The target is prefoldin subunit 1 from Mucoromycotina.

Target sequence: MSAMNDEAIRNIFIELQAKYISSQQQVNTVKAQIQAKQRDRKMAELTRRELDTLESDTKTYKPVGKMFIQSPLSDMKTQYTKGVEKADEQIQQLEKSQKYWERAAAEAQGNLKDILNGPRSM

Starting binder sequence: SDKAAMVLLDDDGRVIGLGRFDGPEASEERRKRFAASLSPRSRRRYAEMLEGVIAEEDPDSVVARNMRAFLRDLRALD

This is the structural model for those sequences.
């Protein structure tokens, strides 16, 4: 316990602060990614609903590169339905990542509190 | 049917709208609102792409007529 010098304690403290800050930055990044994906999901859902209002003989076009390509209406509907499903899967994975980084930040914060307020038995 | 629709994407591939090509009278307000919702850069890009499609379509087709109407709306806002 008392054999540990002040420089070693200071280095451990700095490392834990860096871990806390880095973990919190990851939480913020993942939260932003979730919000972006939720917007993508909403737009895909709205687009599918608009496609459902079209008559079955409607010609549908999508931009591909520098040109518009005709694509069957049924293929367009399927594309956006699958887009919603894929976005849901991606949001679920991002939510797991957010929980991971939240736990990492909490562990670093707890370790920092132990150093600041704990006994010198370590 | 004389109807046509197109999906418009932003530079990142995200959907920004669905343009419908109903008959000119039935769709004129919606068509103009949609054109107005695009940025000036997007309006110019889509105008160029539409010129390509129109040039390859039968000029007497319903699709070509409706696309020319949308092209006019895009350019009226430049």
């Amino acid at each position: 316990m008392s054999a540990m010098n002040d420089e070693a304690i200071r280095n451990i403290f700095i490392e834990l602060q860096a871990k806390y800050i880095s973990s919190q930055q990851q939480v913020n990044t993942v939260k932003a990614q979730i919000q972006a994906k939720q917007r993508d999901r909403k737009m895909a859902e709205l687009t599918r609903r608009e496609l459902d209002t079209l008559e079955s003989d409607t010609k549908t076009y999508k931009p591909v590169g520098k040109m518009f390509i005709q694509s069957p209406l049924s293929d367009m509907k399927t594309q956006y339905t699958k887009g919603v499903e894929k976005a849901d899967e991606q949001i679920q994975q991002l939510e797991k990542s957010q929980k991971y980084w939240e736990r990492a930040a909490a562990e670093a914060q707890g370790n920092l509190k132990d150093i600041l307020n704990g006994p010198r038995s370590m | 049917s004389d109807k046509a629709a197109m999906v418009l994407l932003d530079d990142d591939g995200r959907v920004i709208g669905l343009g419908r090509f109903d008959g000119p009278e039935a769709s004129e307000e919606r068509r103009k609102r949609f054109a107005a919702s695009l940025s000036p850069r997007s309006r110019r890009r889509y105008a160029e792409m539409l010129e390509g499609v129109i040039a390859e379509e039968d000029p007497d087709s319903v699709v070509a007529r409706n696309m020319r109407a949308f092209l006019r709306d895009l350019r009226a806002l430049d």

All structures, and all verdicts on whether binding rises, falls or holds, are computed rather than measured.

## Design 1

Were the binder to take on S1R, I16A, R20F and M67A, the predicted result would be a large loss of binding. No reliable complex emerges. In the starting binder, which remains the reference, Ser1 and Arg20 hydrogen-bond to target Asp57 and Thr53, Met67 rests on target Tyr61, and Ile16 grazes target Met43. Losing any of these could contribute.

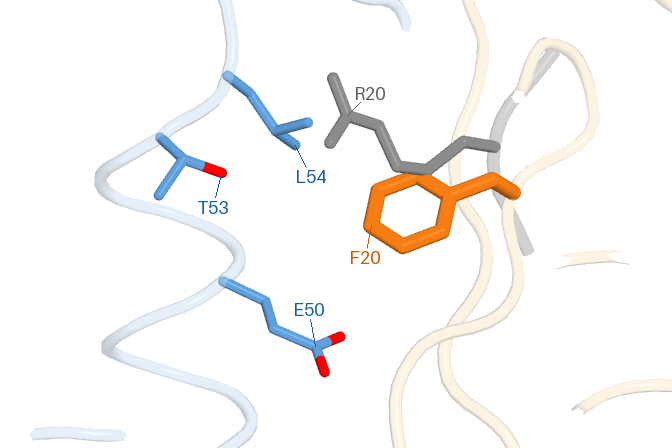
R20F near target Glu50, Thr53 and Leu54, with the old side chain gray, the new one orange and target residues blue. Each close-up shows one of several predicted models, with close polar atoms joined by dashes; the description keeps to bonds found in a majority of the models.

## Design 2

The K3E variant is predicted to bind far less tightly than the reference. Binder Lys3, in the first strand, lies against target Glu55 and Thr58 and pairs its backbone with Lys59. The variant cannot be placed with confidence, perhaps because target Glu55 repels the new carboxylate.

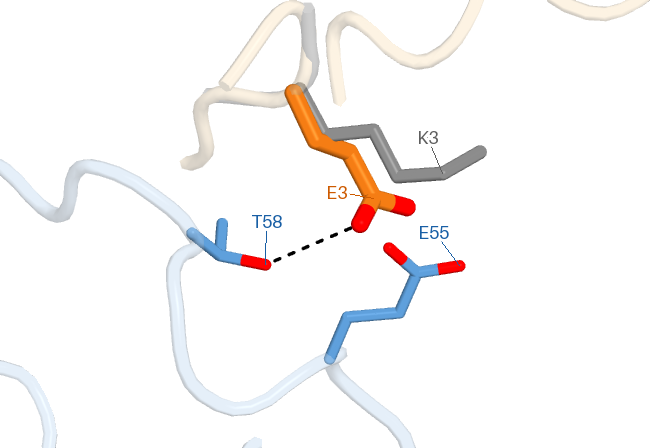
K3E beside target Glu55 and Thr58.

## Design 3

Under L18K, computed binding is severely impaired. Binder Leu18, in the second strand, sits against Glu50 and Leu51 of a target helix. Lysine yields no dependable model; partly burying its charge may cost more than attraction to Glu50 repays.

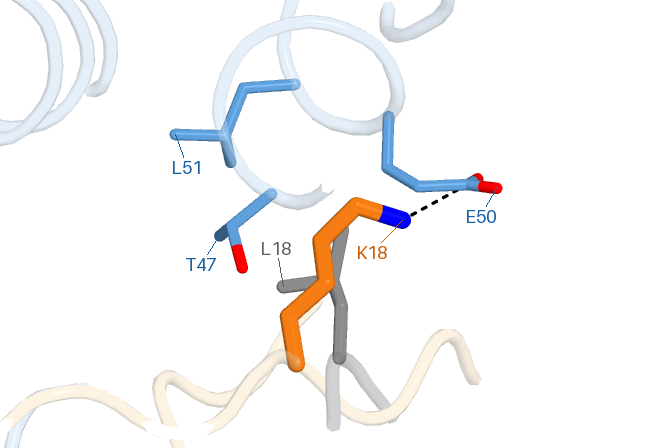
L18K near target Thr47, Glu50 and Leu51.

## Design 4

Consider M6Q. Relative to the reference, predicted affinity is sharply lowered. Binder Met6 reaches from the first strand to target Tyr61 and Phe68. Polar glutamine probably suits these rings poorly despite its similar length, and the binding geometry becomes uncertain.

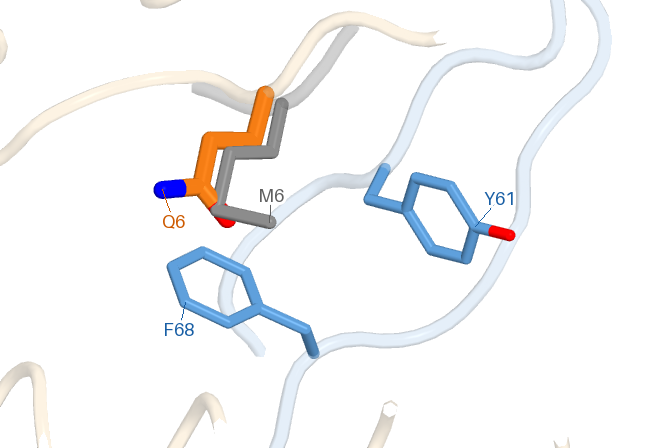
M6Q beside target Tyr61 and Phe68.

## Design 5

As for A4Q, V15M, L18W and R45N, the binder ends up binding far worse in the prediction. Larger side chains might crowd target Thr47 and Tyr80 around binder Val15, or target Glu50 and Leu51 around binder Leu18. Binder Arg45's hydrogen bond to the target Gly65 backbone is also at risk, but no trustworthy structure settles the cause.

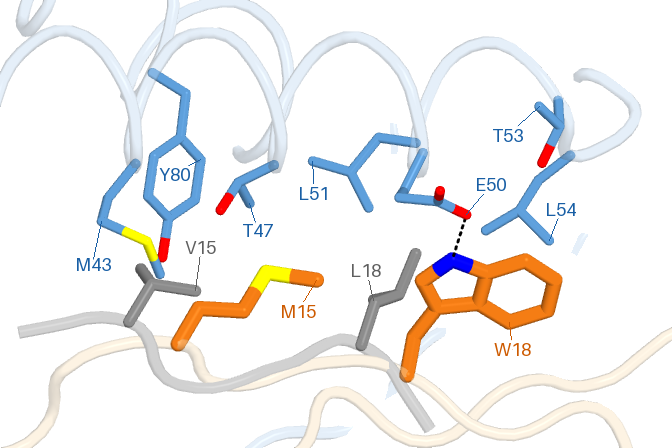
L18W and V15M among target Thr47, Glu50, Leu51 and Tyr80.

## Design 6

Were the binder to adopt M49L, the expected result would be improved binding. In the binder's second helix, Leu49 keeps methionine's contacts with target Lys66, Met67 and Phe68 but leaves Pro63. A less flexible hydrophobic side chain may be cheaper to hold still, although contacts also shift elsewhere. This becomes the reference.

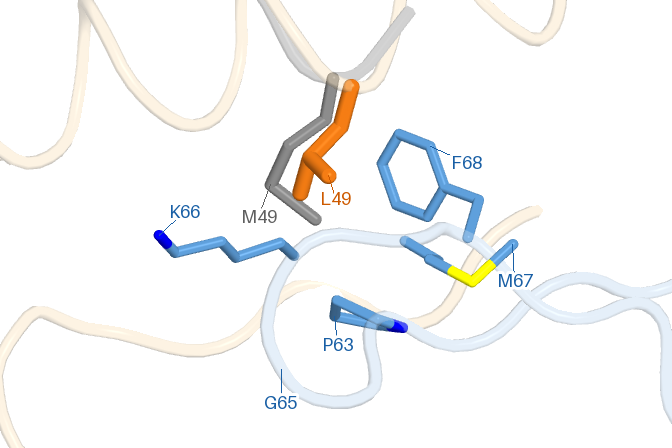
M49L near target Pro63, Lys66, Met67 and Phe68.

## Design 7

The variant carrying I16A, L18I, R30M and L49M is modelled as binding more tightly than the reference. Binder Ile18 retains only target Glu50, Met30 gives up a salt bridge to that residue, and Met49 keeps leucine's partners. Binder Lys3, Ala5 and Val7 gain contact with target Asp57, Leu54 and Met76, respectively. No single replacement can be credited, and all four carry forward.

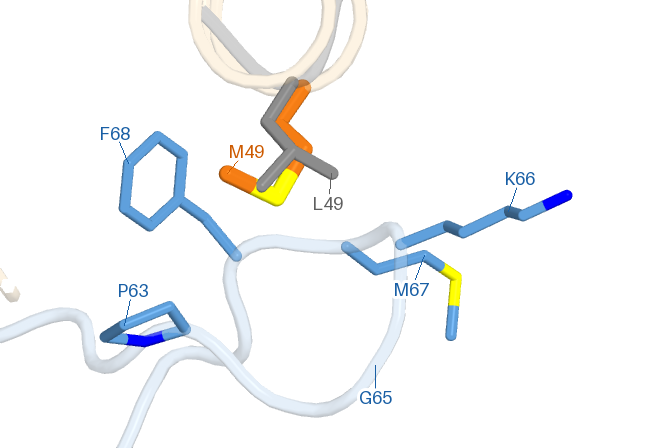
L49M near target Lys66, Met67 and Phe68.

## Design 8

Predicted binding under E57R is about preserved. Binder Glu57, in a loop, forms a salt bridge with target Lys59 and a hydrogen bond with Tyr61. Arginine keeps only the latter, suggesting that the charge pair is dispensable. The reference stands.

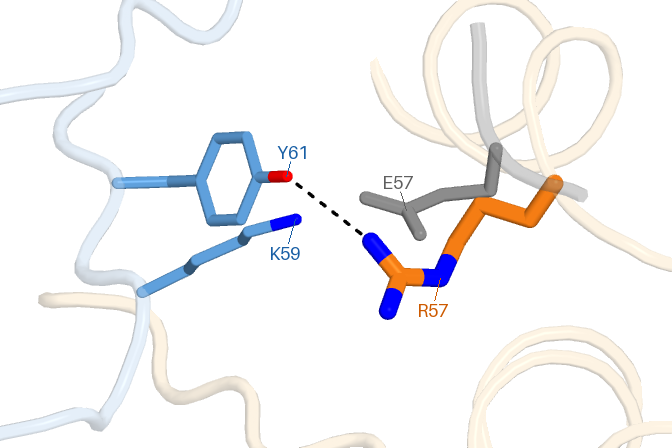
E57R beside target Lys59 and Tyr61.

## Design 9

Consider V15I. Computed affinity is lowered relative to the reference. Binder Val15 nestles from a loop against target Met43, Thr47 and Tyr80, whereas isoleucine loses Met43. The site seems too snug for an extra carbon.

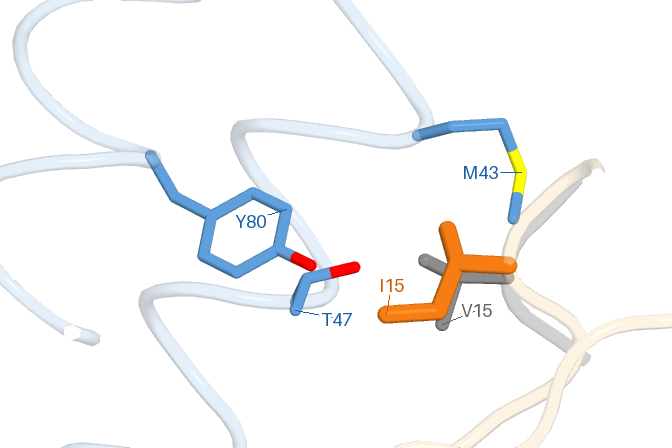
V15I among target Met43, Thr47 and Tyr80.

## Design 10

With V7L, E48R and M49E, the binder ends up with weaker predicted binding. Its Leu7 adds contacts with target Lys62 and Tyr80, while position 48 still makes no lasting contact. Binder Glu49 keeps methionine's partners, but a charge against hydrophobic target Met67 and Phe68 is a plausible penalty.

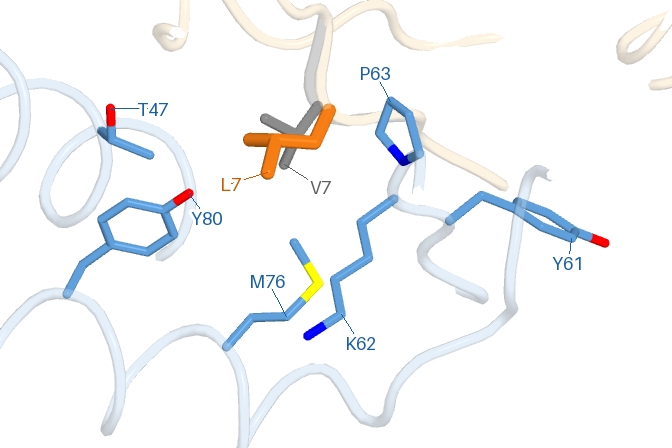
V7L near target Tyr61, Lys62, Met76 and Tyr80.

## Design 11

Were the binder to take on V15A, M49R, L50F and E57P, predicted binding would fall steeply. No convincing complex is found. Binder Ala15 may underfill the space by target Thr47 and Tyr80, and binder Arg49 would bring charge toward target Phe68, but the four effects cannot be separated.

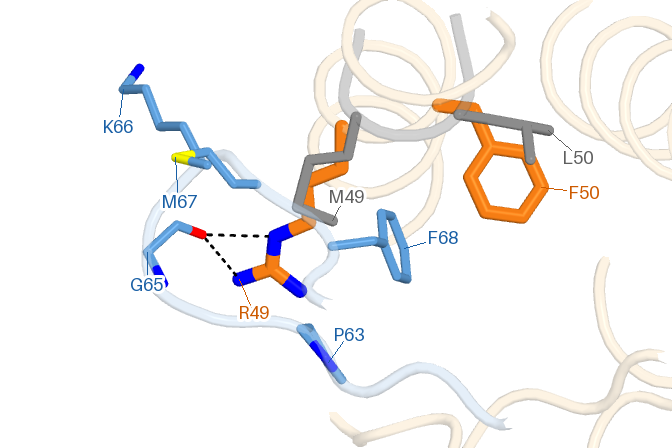
M49R and L50F near target Pro63, Met67 and Phe68.

## Design 12

The R14E variant is expected to bind about as tightly as the reference. Binder Arg14, in a loop, forms a salt bridge with target Asp40; glutamate puts like charges together instead. That pair may matter little, or new contacts from binder Ile18 and Met49 to target Glu50 and Pro63 may compensate. Arg14 stays.

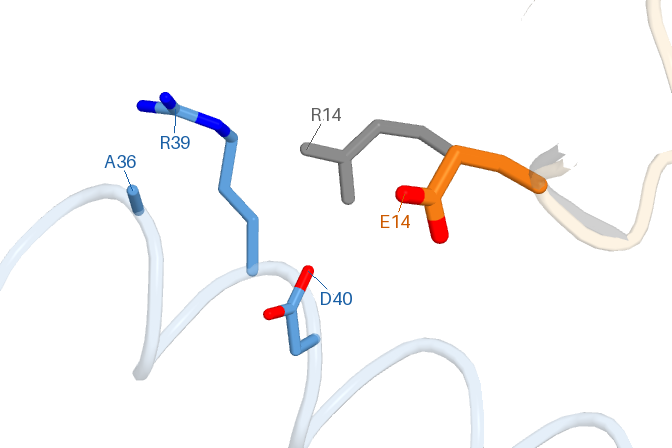
R14E near target Ala36, Arg39 and Asp40.

## Design 13

Under L9Y, R14Y, V15R and I18L, modelled binding is greatly impaired. Binder Tyr9 adds a hydrogen bond to target Tyr80, and Leu18 reaches target Leu51 and Leu54. However, binder Tyr14 loses the salt bridge, and Arg15 abandons target Thr47 and Tyr80, only brushing Met43. Given designs 9 and 12, position 15 is the likelier culprit.

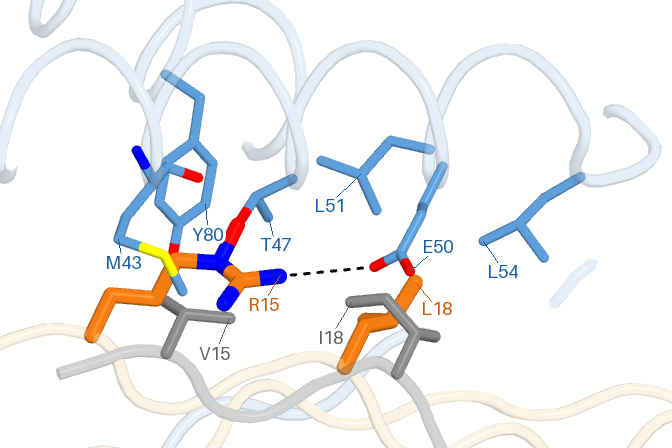
I18L and V15R among target Met43, Thr47, Leu51, Leu54 and Tyr80.

## Design 14

Consider A5S, L9F and R20K. Predicted affinity drops far below the reference, leaving no reliable structure. In the reference, binder Ala5 pairs its backbone with target Lys59 and Tyr61, Ala5 and Arg20 both touch target Leu54, and binder Leu9 meets target Pro63. Added polarity or altered shape could disturb this fit.

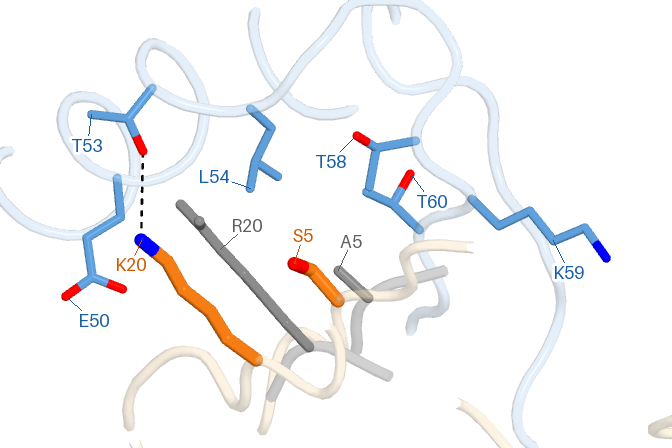
A5S and R20K near target Thr53, Leu54 and Lys59.

## Design 15

As for K3R, A4L, V7M and V53I, the binder is computed to bind worse. Its Arg3 keeps the salt bridges to target Glu55 and Asp57, Ile53 keeps valine's partners, and Met7 adds contacts. Binder Leu4 now meets target Tyr61, while binder Met6 and Glu57 lose it, so leucine may displace more useful partners.

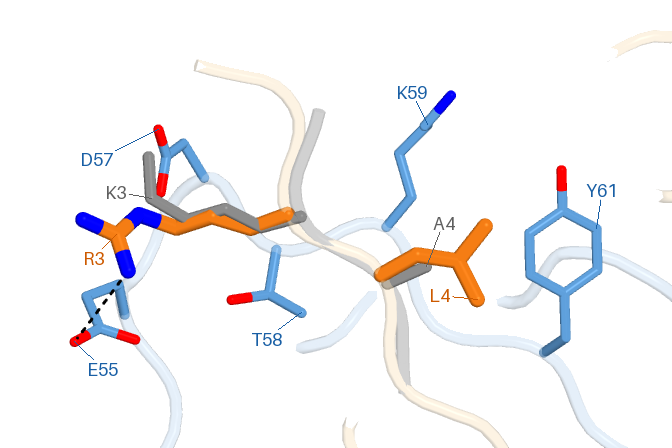
K3R and A4L beside target Glu55, Asp57 and Tyr61.

## Design 16

Were the binder to acquire V7A, L8M and G19L, predicted binding would improve. Binder Ala7 keeps the backbone bond to target Tyr61 and trades Met76 for Lys62. Binder Met8 newly reaches target Phe68, while Leu19 makes no persistent contact. Binder Ile18 and Met49 also gain contacts, suggesting better seating overall. All three replacements enter the reference.

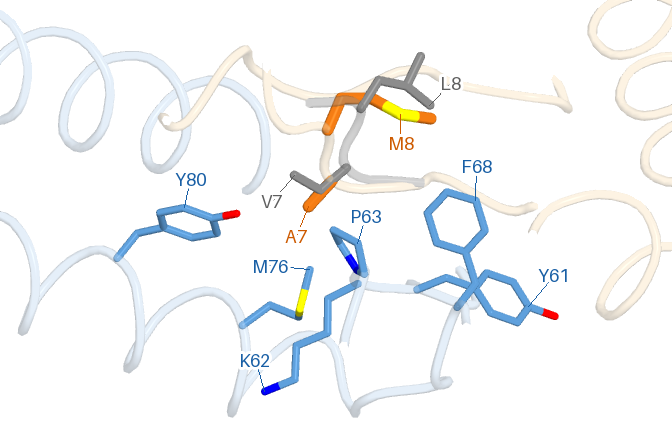
V7A and L8M near target Tyr61, Lys62, Phe68 and Met76.

## Design 17

The variant with K3H, R14M, Y46R and V53P is predicted to bind much less tightly than the reference. Its placement is unresolved. Binder Lys3 and Arg14 supply salt bridges in the reference, while Tyr46 and Val53 cover target Phe68. All these contacts are threatened, and proline may also break the binder's second helix.

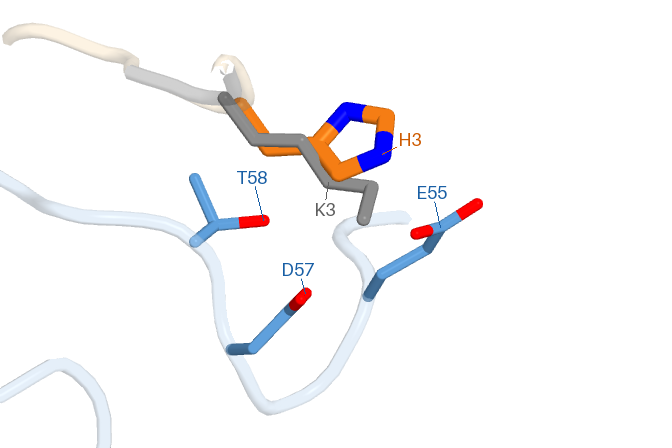
K3H beside target Glu55, Asp57 and Thr58.

## Design 18

Computed binding under I18T is roughly preserved. Binder Thr18 gives up isoleucine's packing against target Thr47 and Glu50, keeps Leu51, and adds a side-chain hydrogen bond to Glu50. With a new bond from the binder's Gly17 backbone to target Thr47, polar contacts may offset the lost packing. Ile18 stays.

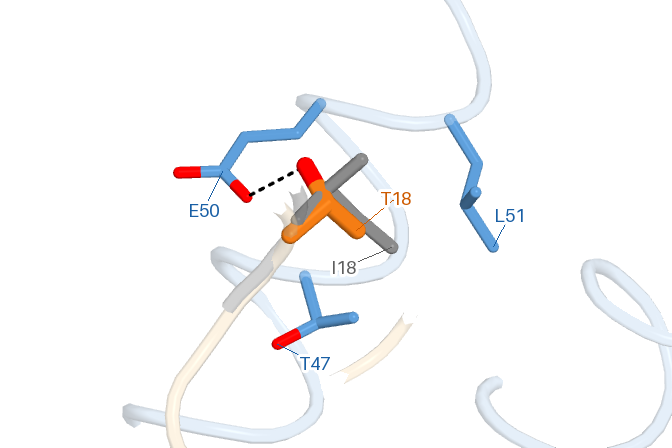
I18T near target Thr47, Glu50 and Leu51.

## What the predictions favor

Design 16 is the best overall, predicted to bind far better than the start. It carries V7A, L8M, I16A, L18I, G19L and R30M.

Final binder sequence: SDKAAMAMLDDDGRVAGILRFDGPEASEEMRKRFAASLSPRSRRRYAEMLEGVIAEEDPDSVVARNMRAFLRDLRALD

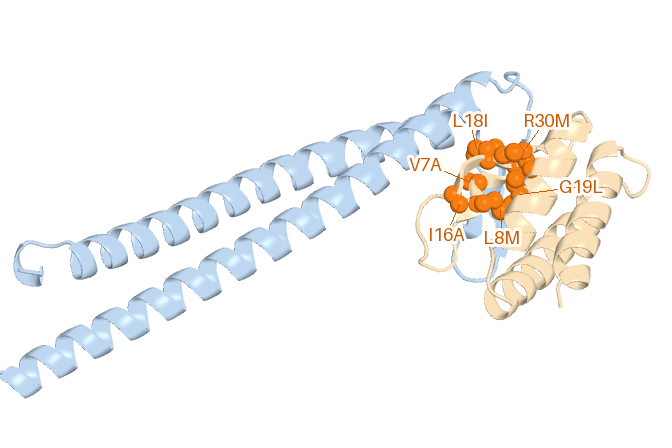
The final complex, with the target pale blue, the binder pale orange and side chains that differ from the start as orange spheres.

The predictions favor a binder strand whose positions 3, 5 and 7 pair with the backbone of target Lys59 and Tyr61, with positive Lys3 facing target Glu55 and Asp57. Target Tyr61, Pro63 and Phe68 want hydrophobic cover, supplied by binder Met6, Met8, Leu9, Tyr46, Met49 and Val53. Leucine also suits position 49, where it outperforms methionine in the one isolated comparison.

Along the target helix, the models favor compact valine at binder position 15 and uncharged leucine, isoleucine or threonine at 18. The salt bridges at binder positions 14 and 57 each appear optional. The predictions argue against an acid at 3, a polar amide at 6, extra bulk at 15 and lysine at 18. Less certainly, since these come only in combinations, they also disfavor bulk at 4 and charge at 49.